# Fitting a helical minibinder to a peptidase A2 domain

The target is a peptidase A2 domain-containing protein from Bacteria division TA06, possibly a single domain of it. The site is mostly β-strand and mixes charged side chains with hydrophobic ones. A binder has to cover the oily patches while compensating any polar group that it takes away from water.

Target sequence: MKIKGYFHWDGSACLDVMVELPETRVRRAVSFVVDTGVLRTIISERDALKLGVEFESIARMEEGMLGIGGFADTYYVEDAILSFFSEEHRRYEERLDRIFISRQADLPDEIKNQIPSLLGRDVINKMALVVDKRRELVALTDEALDI

Starting binder, 76 residues: EITIDTLMDIIREMIDDMDDEDDEDVEALQQILEYLENRNHDDAMDAFAEYMGDDDDELFFKIFSLLQELRRNERR

Predicted structure:
């Protein structure tokens, strides 16, 4: 099984993932930046709004996360379903007991709309990650690598 | 190999094969076609994700994979 991604114009390795939040009963495609530096997968404010999140109705963490652009208010919902589609047109499903959501309420919308969702080690470590700019290759795979 | 035109033809064929009882499905697929005609690949992908639901149909997975490829090519 091989799930292909792409490089964003800024060089970020990205994957398109179908995200379903049972809390909102909404399913949408989300483009994640693959980030091995982050433990937990986190949905950006922009993408959370697409997923039907109402921040006043979901749980908020007492401590925010320090990140690029300063502190972000961090929220979460229980249960998230992430679906990946392989080159062989097979569905791989990953369920997260909890998914985190960042909010940058103090930023203008045009800046907030540029902040991506991050795919963290809680998902990445389930498979082998390949990031090879020379080959224009981003992939998650369970196949043997010829390194 | 699969173009936007080929993808749209696949969706049109799905619509043509539907019964009168499938009015909601026809409307959903027509919305997806409209997004594709306007090159709004993000909304087309979102609309199809909602349409396919939990179905394990190989054709739906293929359509979704092609939408991902179009979105990837646009974001380069």
């Amino acid at each position: 099984m091989k799930i292909k991604g792409y490089f964003h114009w800024d060089g970020s390795a990205c994957l398109d993932v179908m995200v379903e939040l049972p809390e909102t009963r909404v399913r949408r495609a989300v483009s994640f930046v693959v980030d091995t530096g982050v433990l937990r997968t986190i949905i950006s404010e922009r993408d959370a709004l697409k997923l039907g999140v109402e921040f006043e109705s979901i749980a908020r963490m007492e401590e925010g996360m320090l990140g690029i652009g300063g502190f972000a208010d961090t929220y979460y919902v229980e249960d998230a379903i992430l679906s990946f589609f392989s080159e062989e047109h097979r569905r791989y499903e990953e369920r997260l007991d909890r998914i985190f959501i960042s909010r940058q309420a103090d930023l203008p919308d045009e800046i907030k709309n540029q902040i991506p969702s991050l795919l963290g080690r809680d998902v990445i470590n389930k498979m082998a990650l390949v990031v090879d700019k020379r080959r224009e290759l981003v992939a998650l795979t369970d196949e043997a690598l010829d390194i | 190999e699969i173009t936007i035109d080929t993808l749209m033809d696949i969706i049109r064929e799905m619509i043509d094969d539907m019964d009168d009882e499938d009015d909601e499905d026809v409307e959903a697929l027509q919305q997806i076609l409209e997004y594709l005609e306007n090159r709004n690949h993000d909304d087309a992908m979102d609309a199809f994700a909602e349409y396919m639901g939990d179905d394990d149909d190989e054709l739906f997975f293929k359509i979704f994979s092609l939408l991902q490829e179009l979105r990837r090519n646009e974001r380069r």

All structures and binding changes here come from computational prediction, not from laboratory measurement. Each candidate is built on the best design so far, called the reference, and compared with it. The first reference is the starting binder, which has no reliably predicted pose on the target.

## R72->G

Binder R72 lies in helix 4, with no contacts that can be assigned. Following R72->G, predicted binding is reduced. The pose remains uncertain, so contacts cannot explain the drop, and the change is discarded.

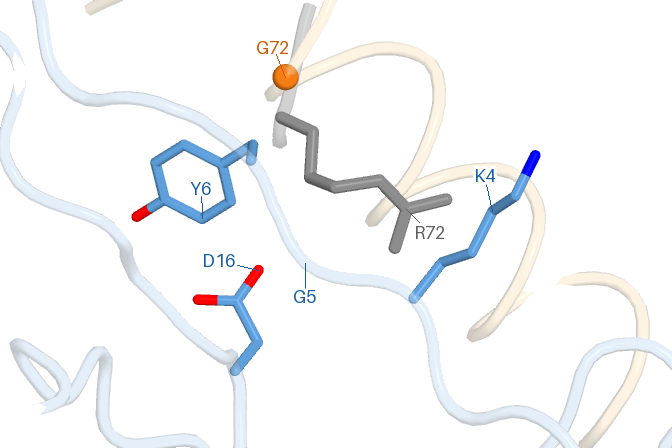
R72->G near target K4, G5, Y6 and D16, with the old side chain gray, the new one orange and target residues blue. Here and below, any dashes link polar atoms that lie close in one sampled model; the discussion ignores those that don't recur across predictions.

## D46->N/I63->V

This candidate neutralizes D46 in helix 3 and shortens I63 in helix 4, neither of which has known partners. With both changes, the binder is expected to bind less tightly. No trustworthy pose emerges, and the reference stands.

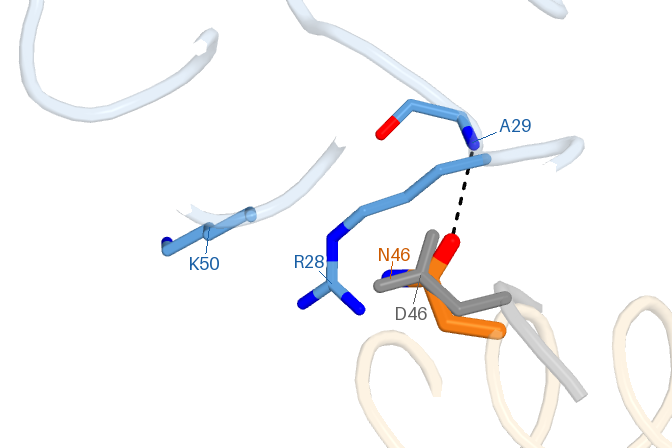
D46->N with target R28, A29 and K50.

## E50->Q/G53->D

One acid is removed from helix 3 and another added in the following loop, at positions still without defined contacts. Relative to the reference, the pair is likely neutral for binding. The binder's placement stays unresolved, and neither change is kept.

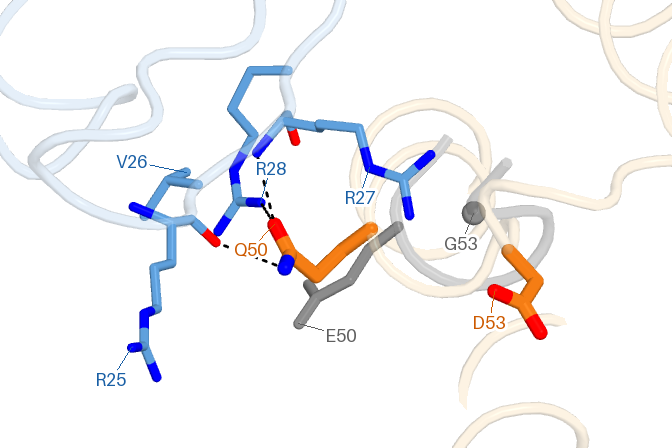
E50->Q/G53->D near target R25, V26, R27 and R28.

## A49->G/S65->R

A49 in helix 3 loses its methyl group, and S65 in helix 4 becomes long and cationic; neither has an established contact. Following these changes, computed binding is reduced, and both are dropped. Glycine can weaken a helix, but without a dependable pose the cause is unclear.

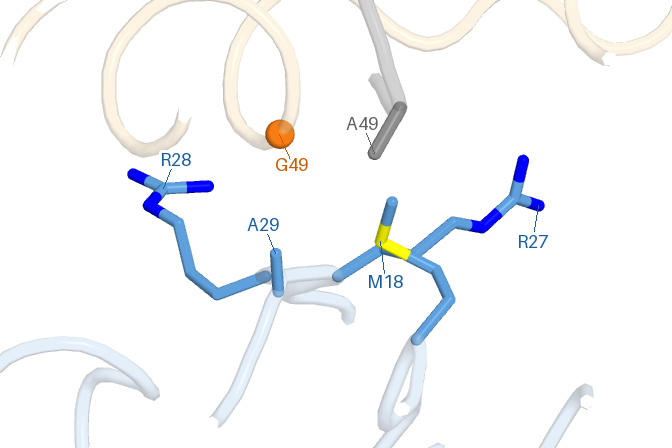
A49->G with target M18, R27, R28 and A29.

## F64->D/S65->F

In helix 4, still unplaced on the target, an aromatic residue becomes an acid and its neighbor becomes aromatic. With this pair, the binder is expected to bind less tightly. There is no credible interface to interpret, and the starting sequence remains the reference.

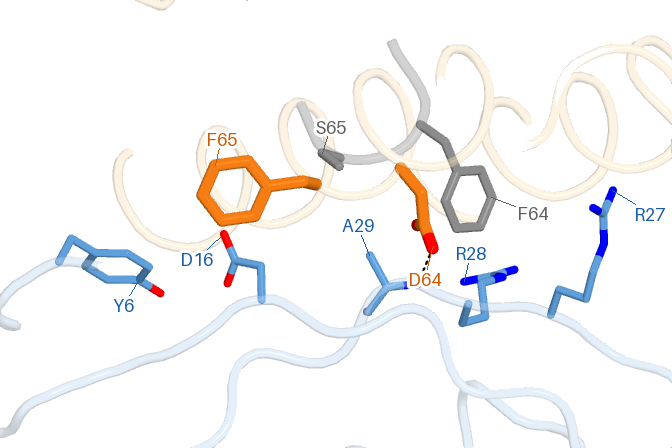
F64->D/S65->F, with the old binder laid onto the new pose, near target Y6, D16, R27, R28 and A29.

## F61->V

F61 in helix 4, which has no assignable partners, becomes a compact, branched residue. F61->V is likely beneficial for binding. A well-defined pose appears, with V61 nestled against target F85, H89, R90 and R91. Valine probably fits a space too tight for a phenyl ring. This candidate becomes the reference.

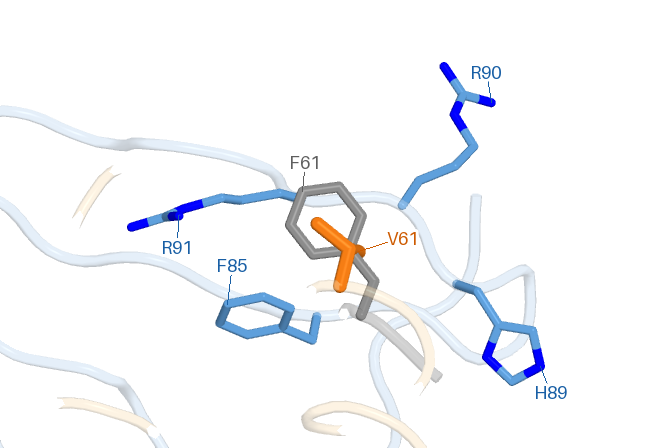
F61->V with target F85, H89, R90 and R91.

## D46->H/R75->Y

Binder D46 rests against target R28, hydrogen-bonds to the A29 backbone and forms a salt bridge with target K50. Binder R75, late in helix 4, lies against target Y6. Following the two changes, modelled binding is reduced.

H46 keeps the backbone bond but loses the salt bridge, while Y75 touches target Y6 and H8. Elsewhere, binder E50, V61 and S65 lose contacts. The missing charge pair is a plausible cause, although the two changes cannot be separated. Neither is retained.

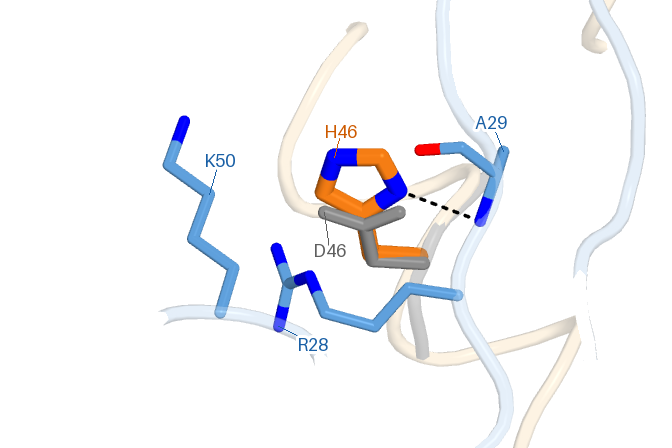
D46->H with target R28, A29 and K50.

## V61->Y/R71->N

Binder V61 sits against target F85 and H89 to R91, while R71 in helix 4 forms a salt bridge with target D16. With both replaced, the binder is expected to bind less tightly, and the pose becomes uncertain again. Tyrosine may crowd position 61 as phenylalanine seemingly does, but removing the arginine could also matter. The reference stays.

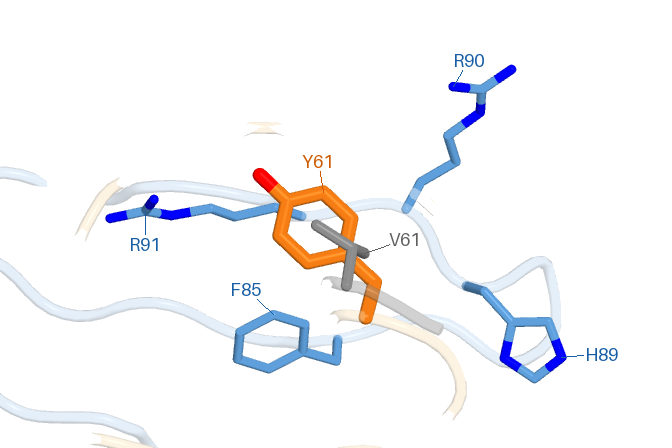
V61->Y with target F85, H89, R90 and R91.

## E50->Q/R76->Q

Binder E50 hydrogen-bonds to the target R27 backbone and pairs with the charge of R28. The terminal R76 has no lasting contact. Together, the changes are likely beneficial for binding.

Q50 hydrogen-bonds to the backbones of target R25 and R27 and to R28, while Q76 stays free. An amide both donates and accepts hydrogen bonds, which may suit this strand once the binder is docked, though an indirect effect of Q76 remains possible. Both changes carry forward.

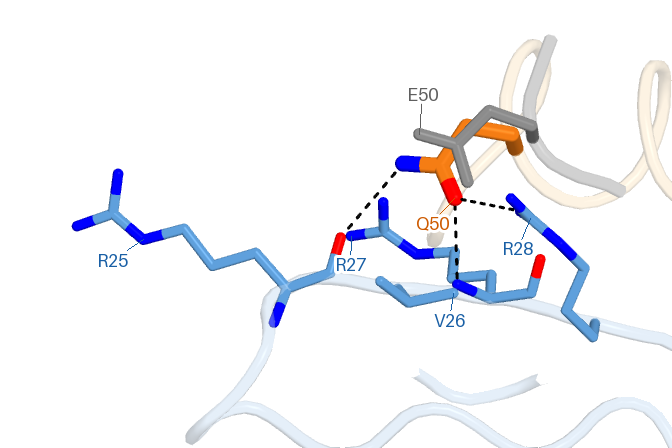
E50->Q with target R25, V26, R27 and R28.

## F64->M

Binder F64 covers target M18 and F85. Following F64->M, predicted binding is essentially unaltered. M64 keeps F85 but leaves M18, and binder M52, G53 and Q68 each give up a contact. A flexible hydrophobic chain apparently serves about as well as the ring, though the contacts do not show why these losses cost so little. The reference keeps F64.

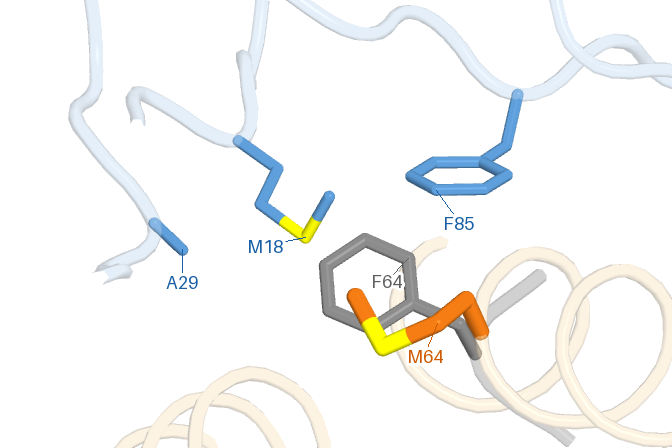
F64->M with target M18, A29 and F85.

## Q68->I/R72->G

In helix 4, Q68 touches target D16 and hydrogen-bonds to its backbone, while R72 lies across target K4, G5 and Y6. With these changes, the binder is expected to bind much more tightly.

I68 contacts both D16 and F85, and G72 only grazes Y6. Binder A49 now meets target R28, R71 hydrogen-bonds to target S31, and R75 makes a backbone-to-backbone bond with target W9. Isoleucine may extend the hydrophobic contact while glycine lets the helix settle closer. However, R72->G alone is predicted to weaken the starting binder, and neither change is isolated here. This candidate becomes the reference.

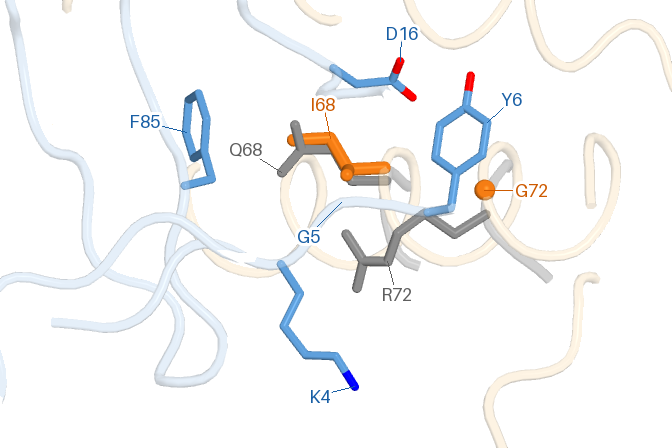
Q68->I/R72->G with target K4, G5, Y6, D16 and F85.

## D54->G/I68->L

Binder D54, in the loop after helix 3, just brushes target R27 and R91; I68 contacts target D16 and F85. This pair is likely strongly detrimental to binding and is rejected.

Both new residues keep the same neighbors, but binder R75 loses its backbone bond to W9. Leucine's different branching may shift the helix, or the loop may suffer from lost charge and added flexibility. The contacts do not settle which.

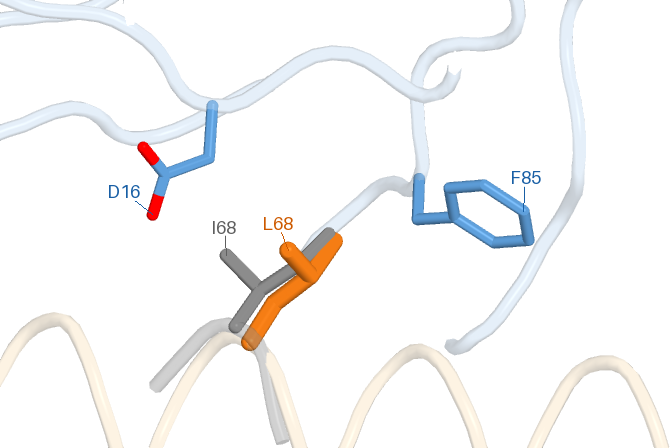
I68->L with target D16 and F85.

## D46->N

This change removes the charge from binder D46, which touches target R28, bonds to the A29 backbone and pairs with target K50. Following D46->N, computed binding is greatly reduced.

N46 retains the R28 and A29 contacts but loses the salt bridge. Binder A49 and Q50 also lose contacts with target R28, and Q50 releases the R25 backbone, although S65 gains a hydrogen bond to target H89. Because asparagine nearly matches aspartate in shape, the charge itself probably anchors helix 3. D46 stays.

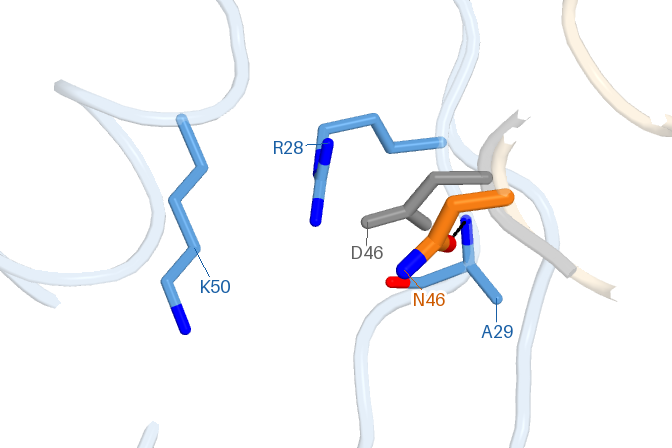
D46->N with target R28, A29 and K50.

## A28->E/D46->N

Binder A28, in helix 2, has no persistent target contact, while D46 engages target R28, A29 and K50. With both changed, the binder is expected to bind less tightly. E28 makes no steady contact either, and the salt bridge and the same Q50 hydrogen bonds disappear. The contacts do not explain why the penalty is smaller than for D46->N alone. The reference is unchanged.

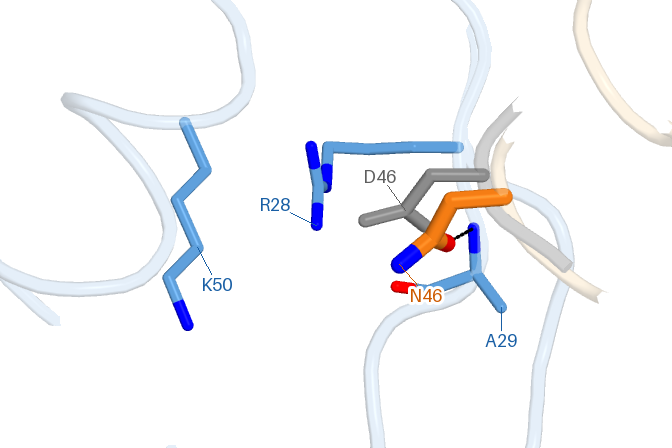
D46->N in the double variant, with target R28, A29 and K50.

## M52->I/R71->S

Binder M52 in helix 3 rests on target M18 and F85. R71 pairs with target D16 and hydrogen-bonds to S31 and the A29 backbone. These changes are likely highly detrimental to binding and are not kept.

I52 preserves the methionine's partners, but S71 has no stable contact. Binder R75 picks up a salt bridge to D16 and loses its bond to W9. Serine's short reach is the more evident explanation, though I52 may contribute.

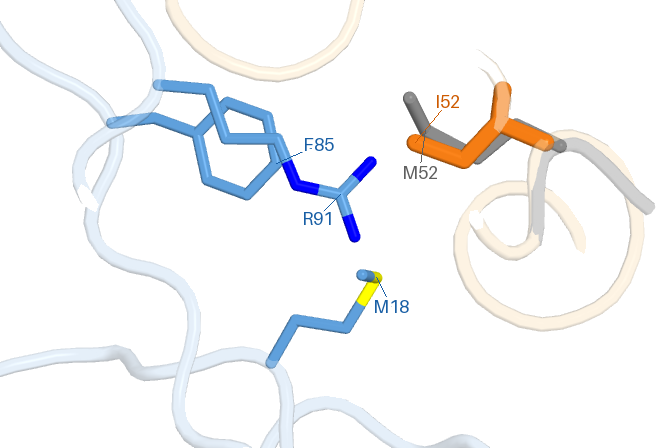
M52->I with target M18, F85 and R91.

## Q50->S/Q76->Y

Binder Q50 hydrogen-bonds to target R28 and the R25 and R27 backbones, and Q76 now leans on target Y6. Following these changes, predicted binding is reduced.

S50 only skims R27 and R28, while Y76 lies against target W9. Other contacts shift, including the loss of binder R71's bond to S31. Serine is probably too short to replace glutamine's hydrogen bonds, but the tyrosine's share is unknown. The reference holds.

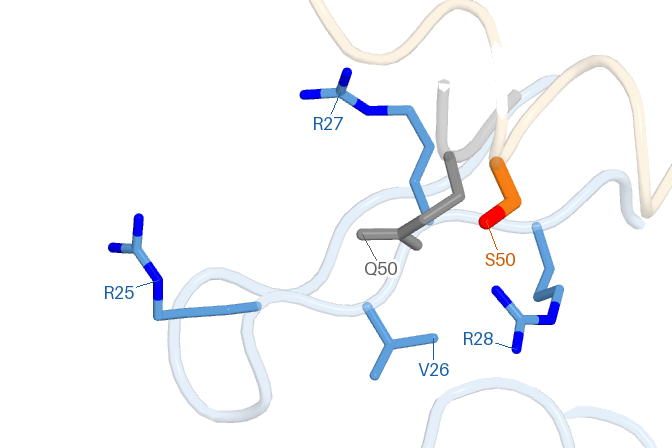
Q50->S with target R25, V26, R27 and R28.

## What this target wants from a binder

The best design carries E50->Q/F61->V/Q68->I/R72->G/R76->Q. It has a confidently modelled interface and is predicted to bind far better than the start.

Final sequence: EITIDTLMDIIREMIDDMDDEDDEDVEALQQILEYLENRNHDDAMDAFAQYMGDDDDELFVKIFSLLIELRGNERQ

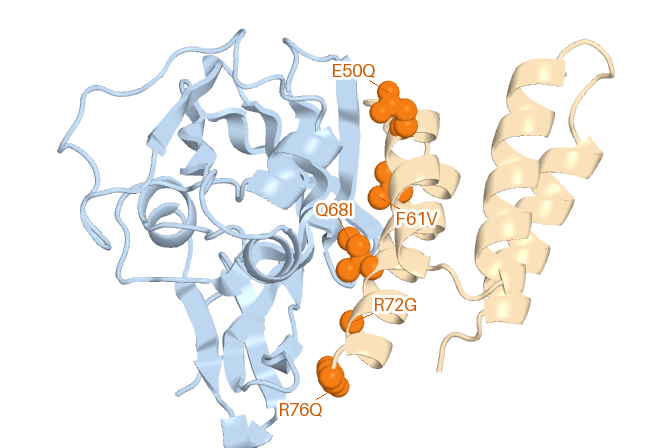
The final complex, with the target pale blue, the binder pale orange and side chains that differ from the start as orange spheres.

The predictions favor a hydrophobic center around target M18 and F85, supplied by binder A49, M52, V61, F64 and I68. Position 61 does best with compact valine, and position 64 accepts phenylalanine or methionine. Isoleucine at 68 is favored together with glycine at 72.

Around this center, they favor polar groups matched in charge and reach: aspartate at binder 46 for target K50, glutamine at binder 50 for the target R25 to R28 strand, and arginine at binder 71 for target D16, A29 and S31. Binder G53, D55 and D56 hold target R91, while binder R75 engages target Y6, W9 and S31.

The predictions most clearly discourage neutralizing D46 or placing an aromatic ring at 61. On evidence from paired changes only, they also disfavor shortening Q50 or R71, and treating leucine as interchangeable with I68.